Researcher: The target is the YtxH domain-containing protein from Candidatus Magasanikbacteria.

Target sequence: MGKFKKGLFLGGLIGAGLTWMSTTKKGREVRDEILDKAAEVYEDLKKKVMASEQYKKMTKSQFVSMVRDTVDKYAAKNGLADNVKTMMVKLVSAQWDRLRKEIAEKK

Starting binder sequence: SRERRERERERLVRELERRLERIKERIMREAEEAGLSEEKIEEIEENLDISMLFLLYYFEQGDPDETDLDEAAAFFRESFEKKVEKYAQ

Predicted complex (target, then binder):
Amino acid sequence: MGKFKKGLFLGGLIGAGLTWMSTTKKGREVRDEILDKAAEVYEDLKKKVMASEQYKKMTKSQFVSMVRDTVDKYAAKNGLADNVKTMMVKLVSAQWDRLRKEIAEKK
Amino acid sequence: SRERRERERERLVRELERRLERIKERIMREAEEAGLSEEKIEEIEENLDISMLFLLYYFEQGDPDETDLDEAAAFFRESFEKKVEKYAQ
Repeated sequence: MGKFKKGLFLGGLIGAGLTWMSTTKKGREVRDEILDKAAEVYEDLKKKVMASEQYKKMTKSQFVSMVRDTVDKYAAKNGLADNVKTMMVKLVSAQWDRLRKEIAEKK
Repeated sequence: SRERRERERERLVRELERRLERIKERIMREAEEAGLSEEKIEEIEENLDISMLFLLYYFEQGDPDETDLDEAAAFFRESFEKKVEKYAQ
């Protein structure tokens, strides 16, 4: 089992469905596959945004659009099904407030 | 046969989706009736949606039966009902 950033996506209520799935080996495999892909996209986006000053003026809506674009490129490269894309978009988009807090704290 | 198994899985996924939507409607009403802030209600709705997507995907990827359906729906309902209760304290 590789290092998995469960805290990135499992805060609050997101974990309810994931907790039930995690009671079986198959459920854990499905969970890890999706969360690992989402984490890769989140880290890629974080690096791009930190390298620019887009955050100073970015709205949540603009962030979600950026997430969609990044997930679309990732999915094309990796051959992902549409429902996996949808899950990734929602997971990464849900991290908007976390990302803003992390950036504010680093100043 | 493979076709019969696929039709049964599709039936179970559709039934799970229907149950989860009804549970979501109930949870959202309970959150509003409990007087939760708009911020908390939005958080709950987003988490309901994400949880539903994971559960449906899990069923699509596996070989579920009626027991799995009942257990997943019950866990989903109980987890979010408890969260609403905690937020209402």

Modeller: Every structure and binding outcome here is a computed prediction, with no measurement behind it.

Researcher: K83, in the binder's third helix, rests against target L13. Tighter or looser binding after K83->Y?

Modeller: Neither, really, in the prediction. Tyrosine rests on L13 too, so its ring and lysine's carbon chain probably serve equally well. The starting design remains the incumbent.

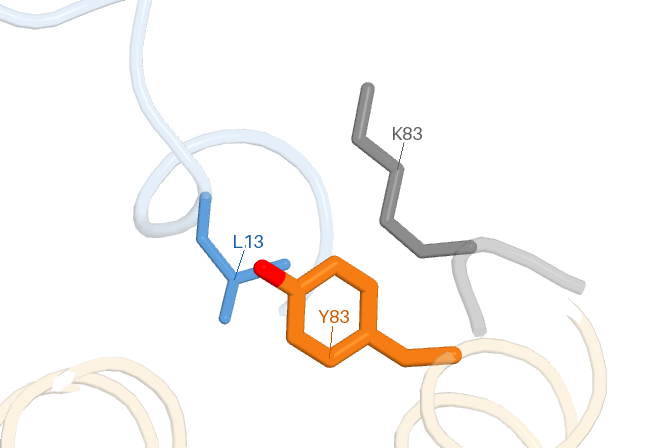
K83->Y beside target L13, with the old side chain gray, the new one orange and target residues blue. Here and below, any dashes link polar atoms that lie close in one sampled model; only those that persist from model to model count as bonds in the text.

Researcher: Binder A72, on the same helix, touches target W20. If A72->I were made, would binding suffer?

Modeller: No, it is predicted to hold steady. Isoleucine still meets W20. Binder F54 gains target G17, but binder F59 loses W20 and Y58 loses target K26, so the added bulk seems only to redistribute contacts. Alanine stays.

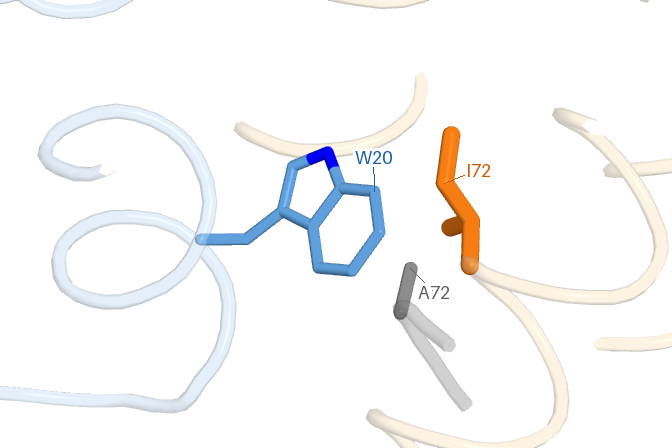
A72->I beside target W20.

Researcher: Suppose someone swapped in E46->A on the binder's second helix, where glutamate grazes target K90. Would that be an upgrade?

Modeller: No, the predicted result is more of a wash. Alanine makes no lasting target contact, which suggests that the glutamate's charge contributes little in this design. The incumbent stands.

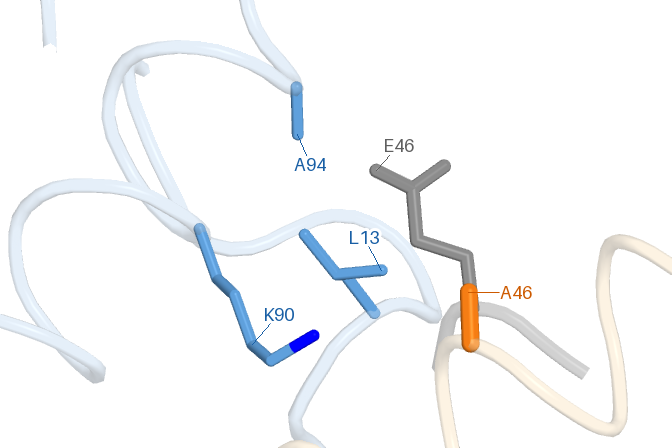
E46->A with target L13, K90 and A94.

Researcher: Binder S51, also on the second helix, hydrogen-bonds to the backbone of target G17. Tighter or looser after S51->V?

Modeller: Tighter, as modelled, and this variant becomes the incumbent. Valine gives up that bond and only brushes target L13 and I14. Elsewhere, binder Q61 gains contact with target V30 and a backbone hydrogen bond to K26, while binder F75 shifts from target T19 to G17, and binder F59 and E71 lose W20. A small nonpolar group may let the helix settle better against this greasy stretch.

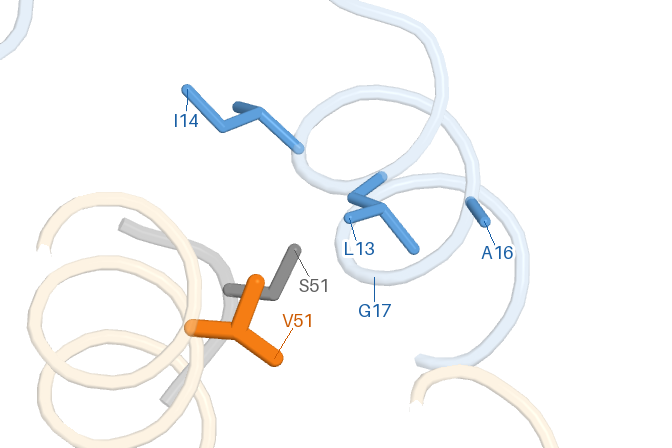
S51->V with target L13, I14, A16 and G17.

Researcher: If V51->L were made, replacing that light touch on target L13 and I14, would binding suffer?

Modeller: Yes, predicted binding suffers. Leucine presses on target G17 and its neighbours rearrange, with binder Y58 losing target W20. Glycine lets a partner helix come very close, and leucine may be too long for that gap. Valine stays.

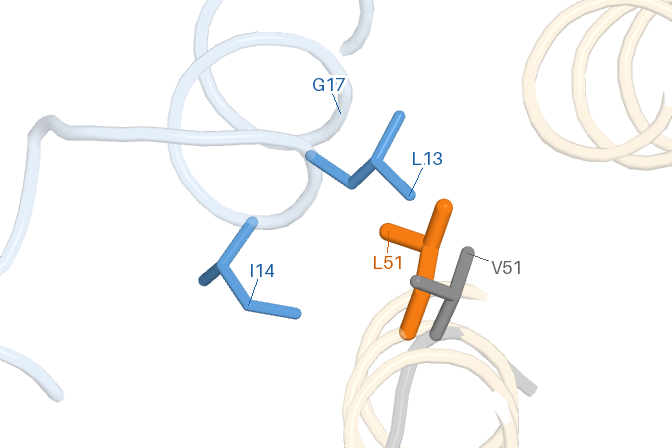
V51->L with target L13, I14 and G17.

Researcher: Binder Y57 lies against target V30, I34, V84 and M87. Suppose someone swapped in Y57->G. An upgrade?

Modeller: No, a large predicted downgrade, with no reliable placement of the binder. Glycine removes a ring that bridges nonpolar residues from separate target helices, and it also tends to weaken a helix. Either could be responsible. The incumbent keeps Y57.

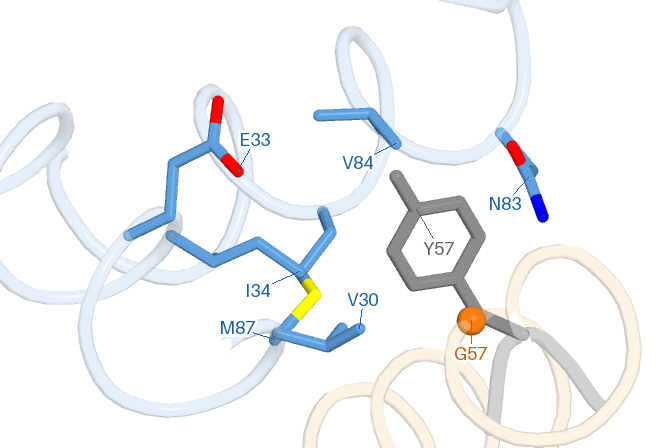
Y57->G with target V30, I34, V84 and M87 among the surrounding residues.

Researcher: Binder F54 nestles among target L18, I34, M87 and L91. Tighter or looser after F54->Y?

Modeller: Far looser by prediction, and the complex has no dependable arrangement. Tyrosine adds only a hydroxyl, but this pocket is hydrophobic and probably offers it neither room nor a hydrogen-bond partner. Phenylalanine stays.

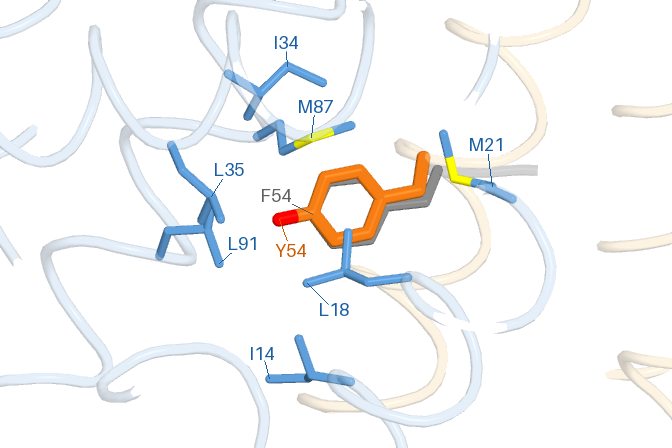
F54->Y amid target residues including L18, I34, M87 and L91.

Researcher: Binder N47 touches target L13, and binder I50 sits against target I14 and K90. If N47->L and I50->Y were made together, would binding suffer?

Modeller: Yes, severely in the prediction, and the pair is dropped. The binder's position becomes too uncertain to read contacts from. Crowding near target I14 is plausible, but this variant cannot separate the two substitutions.

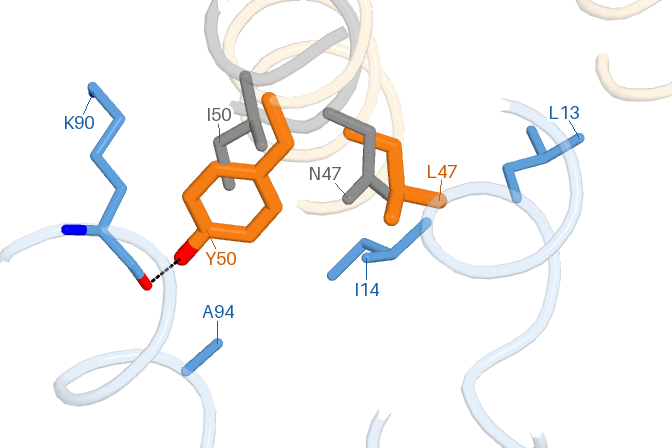
N47->L and I50->Y with target L13, I14, K90 and A94.

Researcher: Binder Y58 contacts target W20, M21 and G27 and hydrogen-bonds to T24. Would swapping in Y58->Q be an upgrade?

Modeller: No, a predicted downgrade. Glutamine keeps target M21 and G27 but loses W20 and the T24 bond, and binder Q61 loses its backbone bond to target K26. Tyrosine probably suits this spot because it offers both a broad ring and a polar tip, so it is retained.

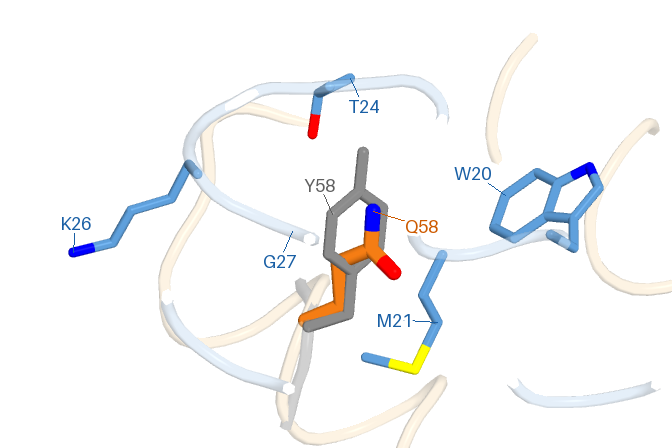
Y58->Q with target W20, M21, T24, K26 and G27.

Researcher: Tighter or looser after I50->Y alone, at the binder position touching target I14 and K90?

Modeller: Much looser is the prediction, again without a trustworthy pose, so the incumbent stands. The ring is probably too bulky here. This substitution could account for the earlier pair's result by itself, leaving the effect of N47->L unknown.

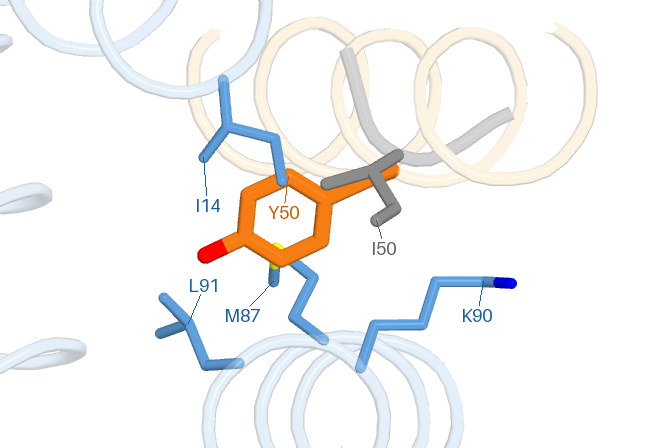
I50->Y with target I14, M87, K90 and L91.

Researcher: If I50->D were made instead, between the same target I14 and K90, would binding suffer?

Modeller: Yes, computed binding suffers, though less than with tyrosine. Aspartate touches both residues and forms a salt bridge with K90, while binder N47 loses target L13 and Q61 loses its bond to target K26. The ion pair probably cannot repay the cost of putting a charge against I14. Isoleucine, compact and nonpolar, stays.

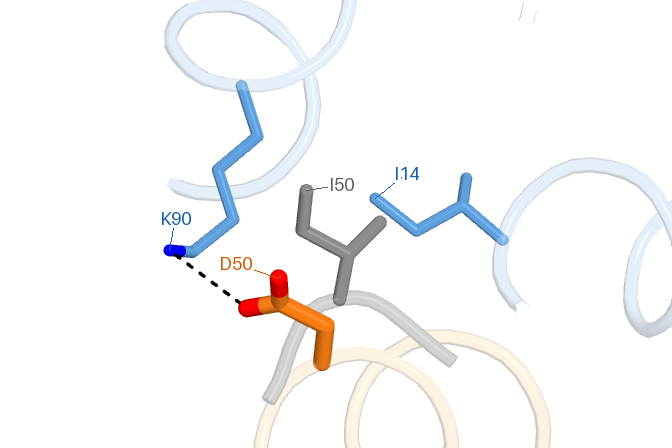
I50->D with target I14 and K90.

Researcher: Binder F54 fills the pocket of target L18, I34, M87 and L91, and binder Y57 covers target V30, I34, V84 and M87. Would F54->Y with Y57->W be an upgrade?

Modeller: No, a steep predicted downgrade that leaves the docking unresolved, and neither is kept. F54->Y does similar damage alone, so we learn only that tryptophan at 57 does not rescue it.

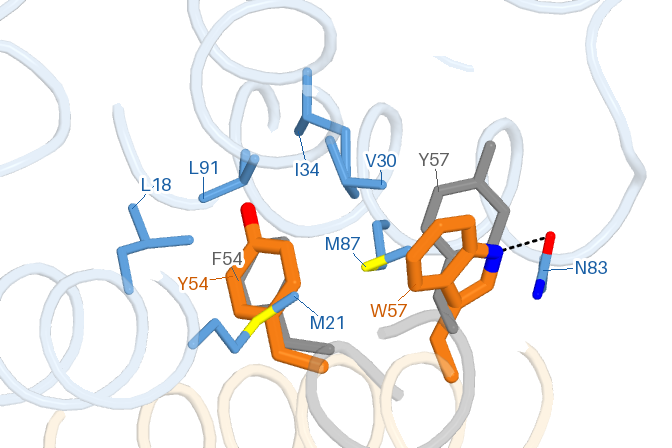
F54->Y and Y57->W with target residues including L18, V30, I34, M87 and L91.

Researcher: G62, in the loop after the binder's second helix, skims target K26. Tighter or looser after G62->S?

Modeller: Much tighter, as predicted, making this the new incumbent. Serine itself still only skims K26. Further away, binder I50 gains target L91, V51 gains G17 and F54 gains R31, while binder F75 loses target A16 and G17. Serine's own contact doesn't explain the gain; perhaps a less flexible loop seats the helix better.

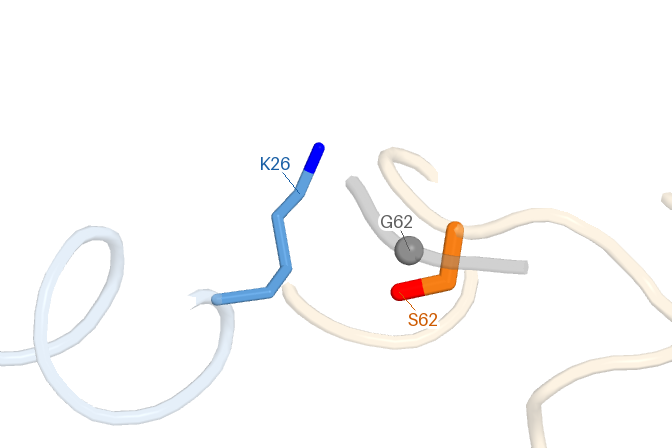
G62->S beside target K26.

Researcher: Binder V51 now lies on target G17 and L18. Binder Q61 touches target V30 and makes a backbone hydrogen bond to K26. If V51->T and Q61->Y were made, would binding suffer?

Modeller: Yes, predicted binding falls sharply, so both are discarded. Threonine keeps only G17, and tyrosine just brushes K26. Binder F54 also loses target R31 and L35, and binder E71 loses a hydrogen bond to target W20. Added polarity at 51, bulk at 61, or both could be the cause.

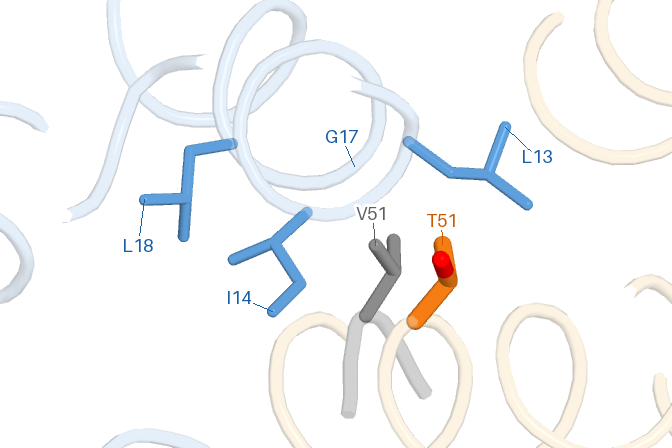
V51->T with target L13, I14, G17 and L18.

Researcher: On the binder's second helix, E43 has no lasting target contact and N47 touches target L13. Suppose someone swapped in E43->Y and N47->R. An upgrade?

Modeller: Yes, a predicted upgrade, and the new incumbent. Tyrosine reaches target L13, arginine lies across L13 and I14, and binder D68 now meets target W20. A ring and arginine's long carbon chain plausibly cover more of this nonpolar patch, though neither substitution can be credited separately.

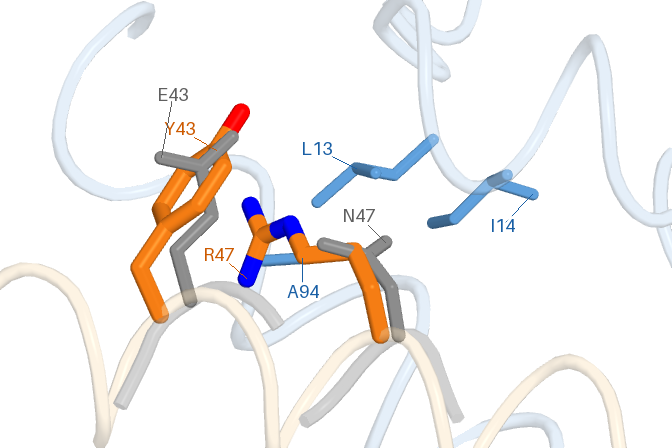
E43->Y and N47->R with target L13, I14 and A94.

Researcher: D68, on the binder's third helix, sits against target W20. Tighter or looser after D68->A?

Modeller: Far looser in the prediction, with no convincing bound arrangement. Losing the W20 contact may matter, but aspartate near the start of a helix can also stabilize the binder's own fold. The cause is uncertain, and D68 stays.

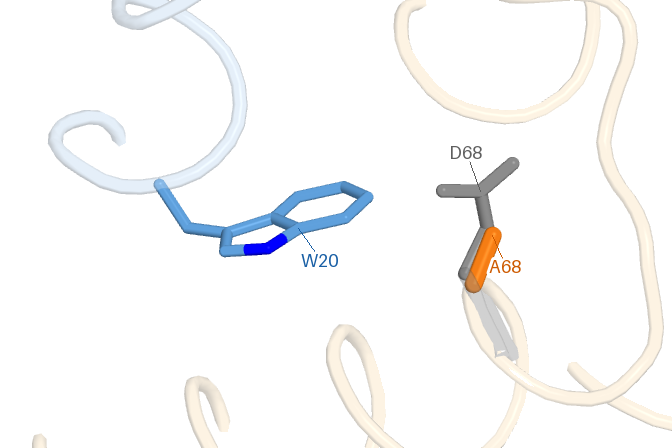
D68->A beside target W20, with the variant laid onto the earlier design's pose.

Researcher: L12, in the binder's first helix, makes no regular contact with the target. If L12->I were made, would binding suffer?

Modeller: No, it is expected to hold steady, and the incumbent is unchanged. Isoleucine also stays clear of the target. Binder D68 loses target W20 at no evident cost, which suggests that this contact alone does not explain the aspartate's importance.

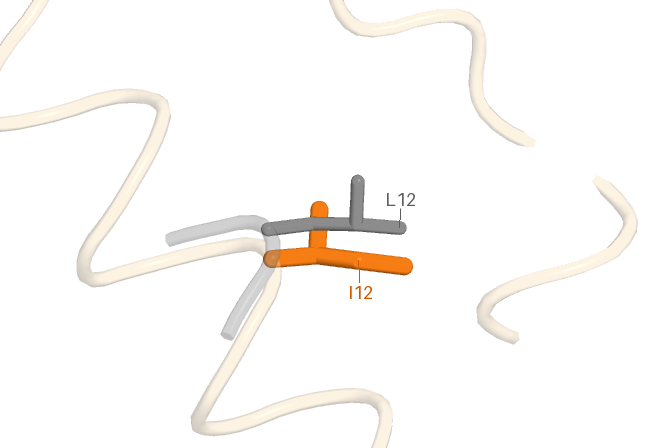
L12->I, with no target residue close enough to be drawn.

Researcher: Binder L55 rests on target W20 and M21, and binder D68 on W20. Would swapping in L55->Y and D68->A be an upgrade?

Modeller: No, a major predicted downgrade, and it is set aside. The binder docks differently, with tyrosine hydrogen-bonding to target D32 and touching L35, and alanine making no stable contact. D68->A is very damaging alone, so the tyrosine's share is unclear.

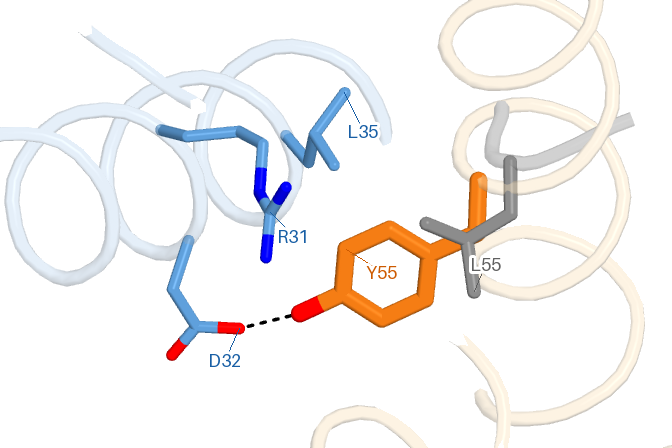
L55->Y with target R31, D32 and L35, with the old binder laid onto the new pose.

Researcher: Binder F59 contacts target W20, and binder Y87 grazes target L13. Tighter or looser after F59->H with Y87->W?

Modeller: Considerably looser, as modelled, so neither carries forward. Histidine still meets W20, but the new tryptophan has no consistent target contact. Binder V51 loses target G17, F54 loses R31 and Q61 trades V30 for K26. Binder L53 gains target T86, and Y57 gains a hydrogen bond to E33. The second helix appears to shift, and either substitution could be responsible.

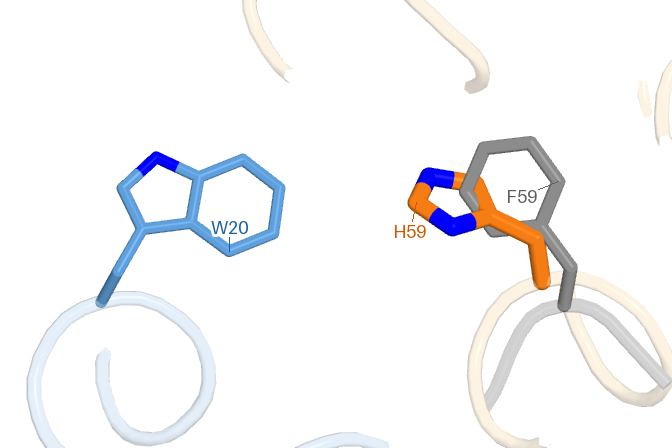
F59->H beside target W20.

Researcher: Which design is best overall?

Modeller: The one carrying S51->V, G62->S, E43->Y and N47->R. It is predicted to bind far better than the starting design, with a confidently modelled interface.

Final binder sequence: SRERRERERERLVRELERRLERIKERIMREAEEAGLSEEKIEYIEERLDIVMLFLLYYFEQSDPDETDLDEAAAFFRESFEKKVEKYAQ

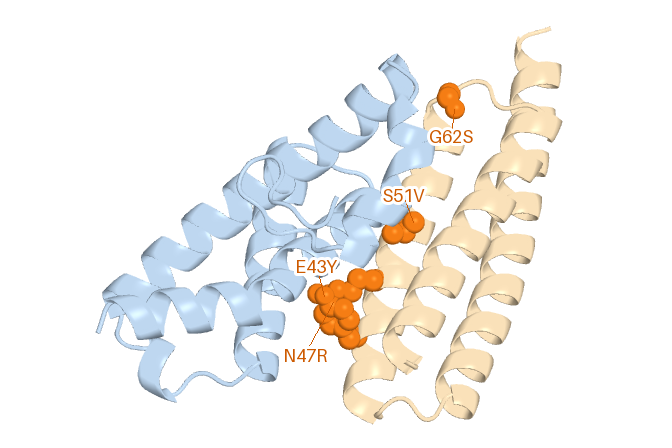
The final complex, with the target pale blue, the binder pale orange and side chains that differ from the start as orange spheres.

Researcher: What does this target want from a binder?

Modeller: The predictions favor a closely fitted, largely nonpolar face on the binder's second helix. Phenylalanine at 54 fills the pocket of target L18, I34, M87 and L91. Tyrosine at 57 spans target V30, I34, V84 and M87, and tyrosine at 58 lies on target W20 and M21 while bonding to T24. Compact hydrophobic residues suit 50 and 51, with isoleucine against target I14 and valine against G17.

Around that core, they favor Y43 and R47 together over target L13 and I14, serine in the loop at 62, and aspartate at 68. The substitutions tried at binder 12, 46, 72 and 83 make little difference.

They disfavor a hydroxyl on the ring at 54, removing the ring at 57 or 58, leucine at 51, alanine at 68, and either tyrosine or aspartate at 50, even when the aspartate gains a salt bridge.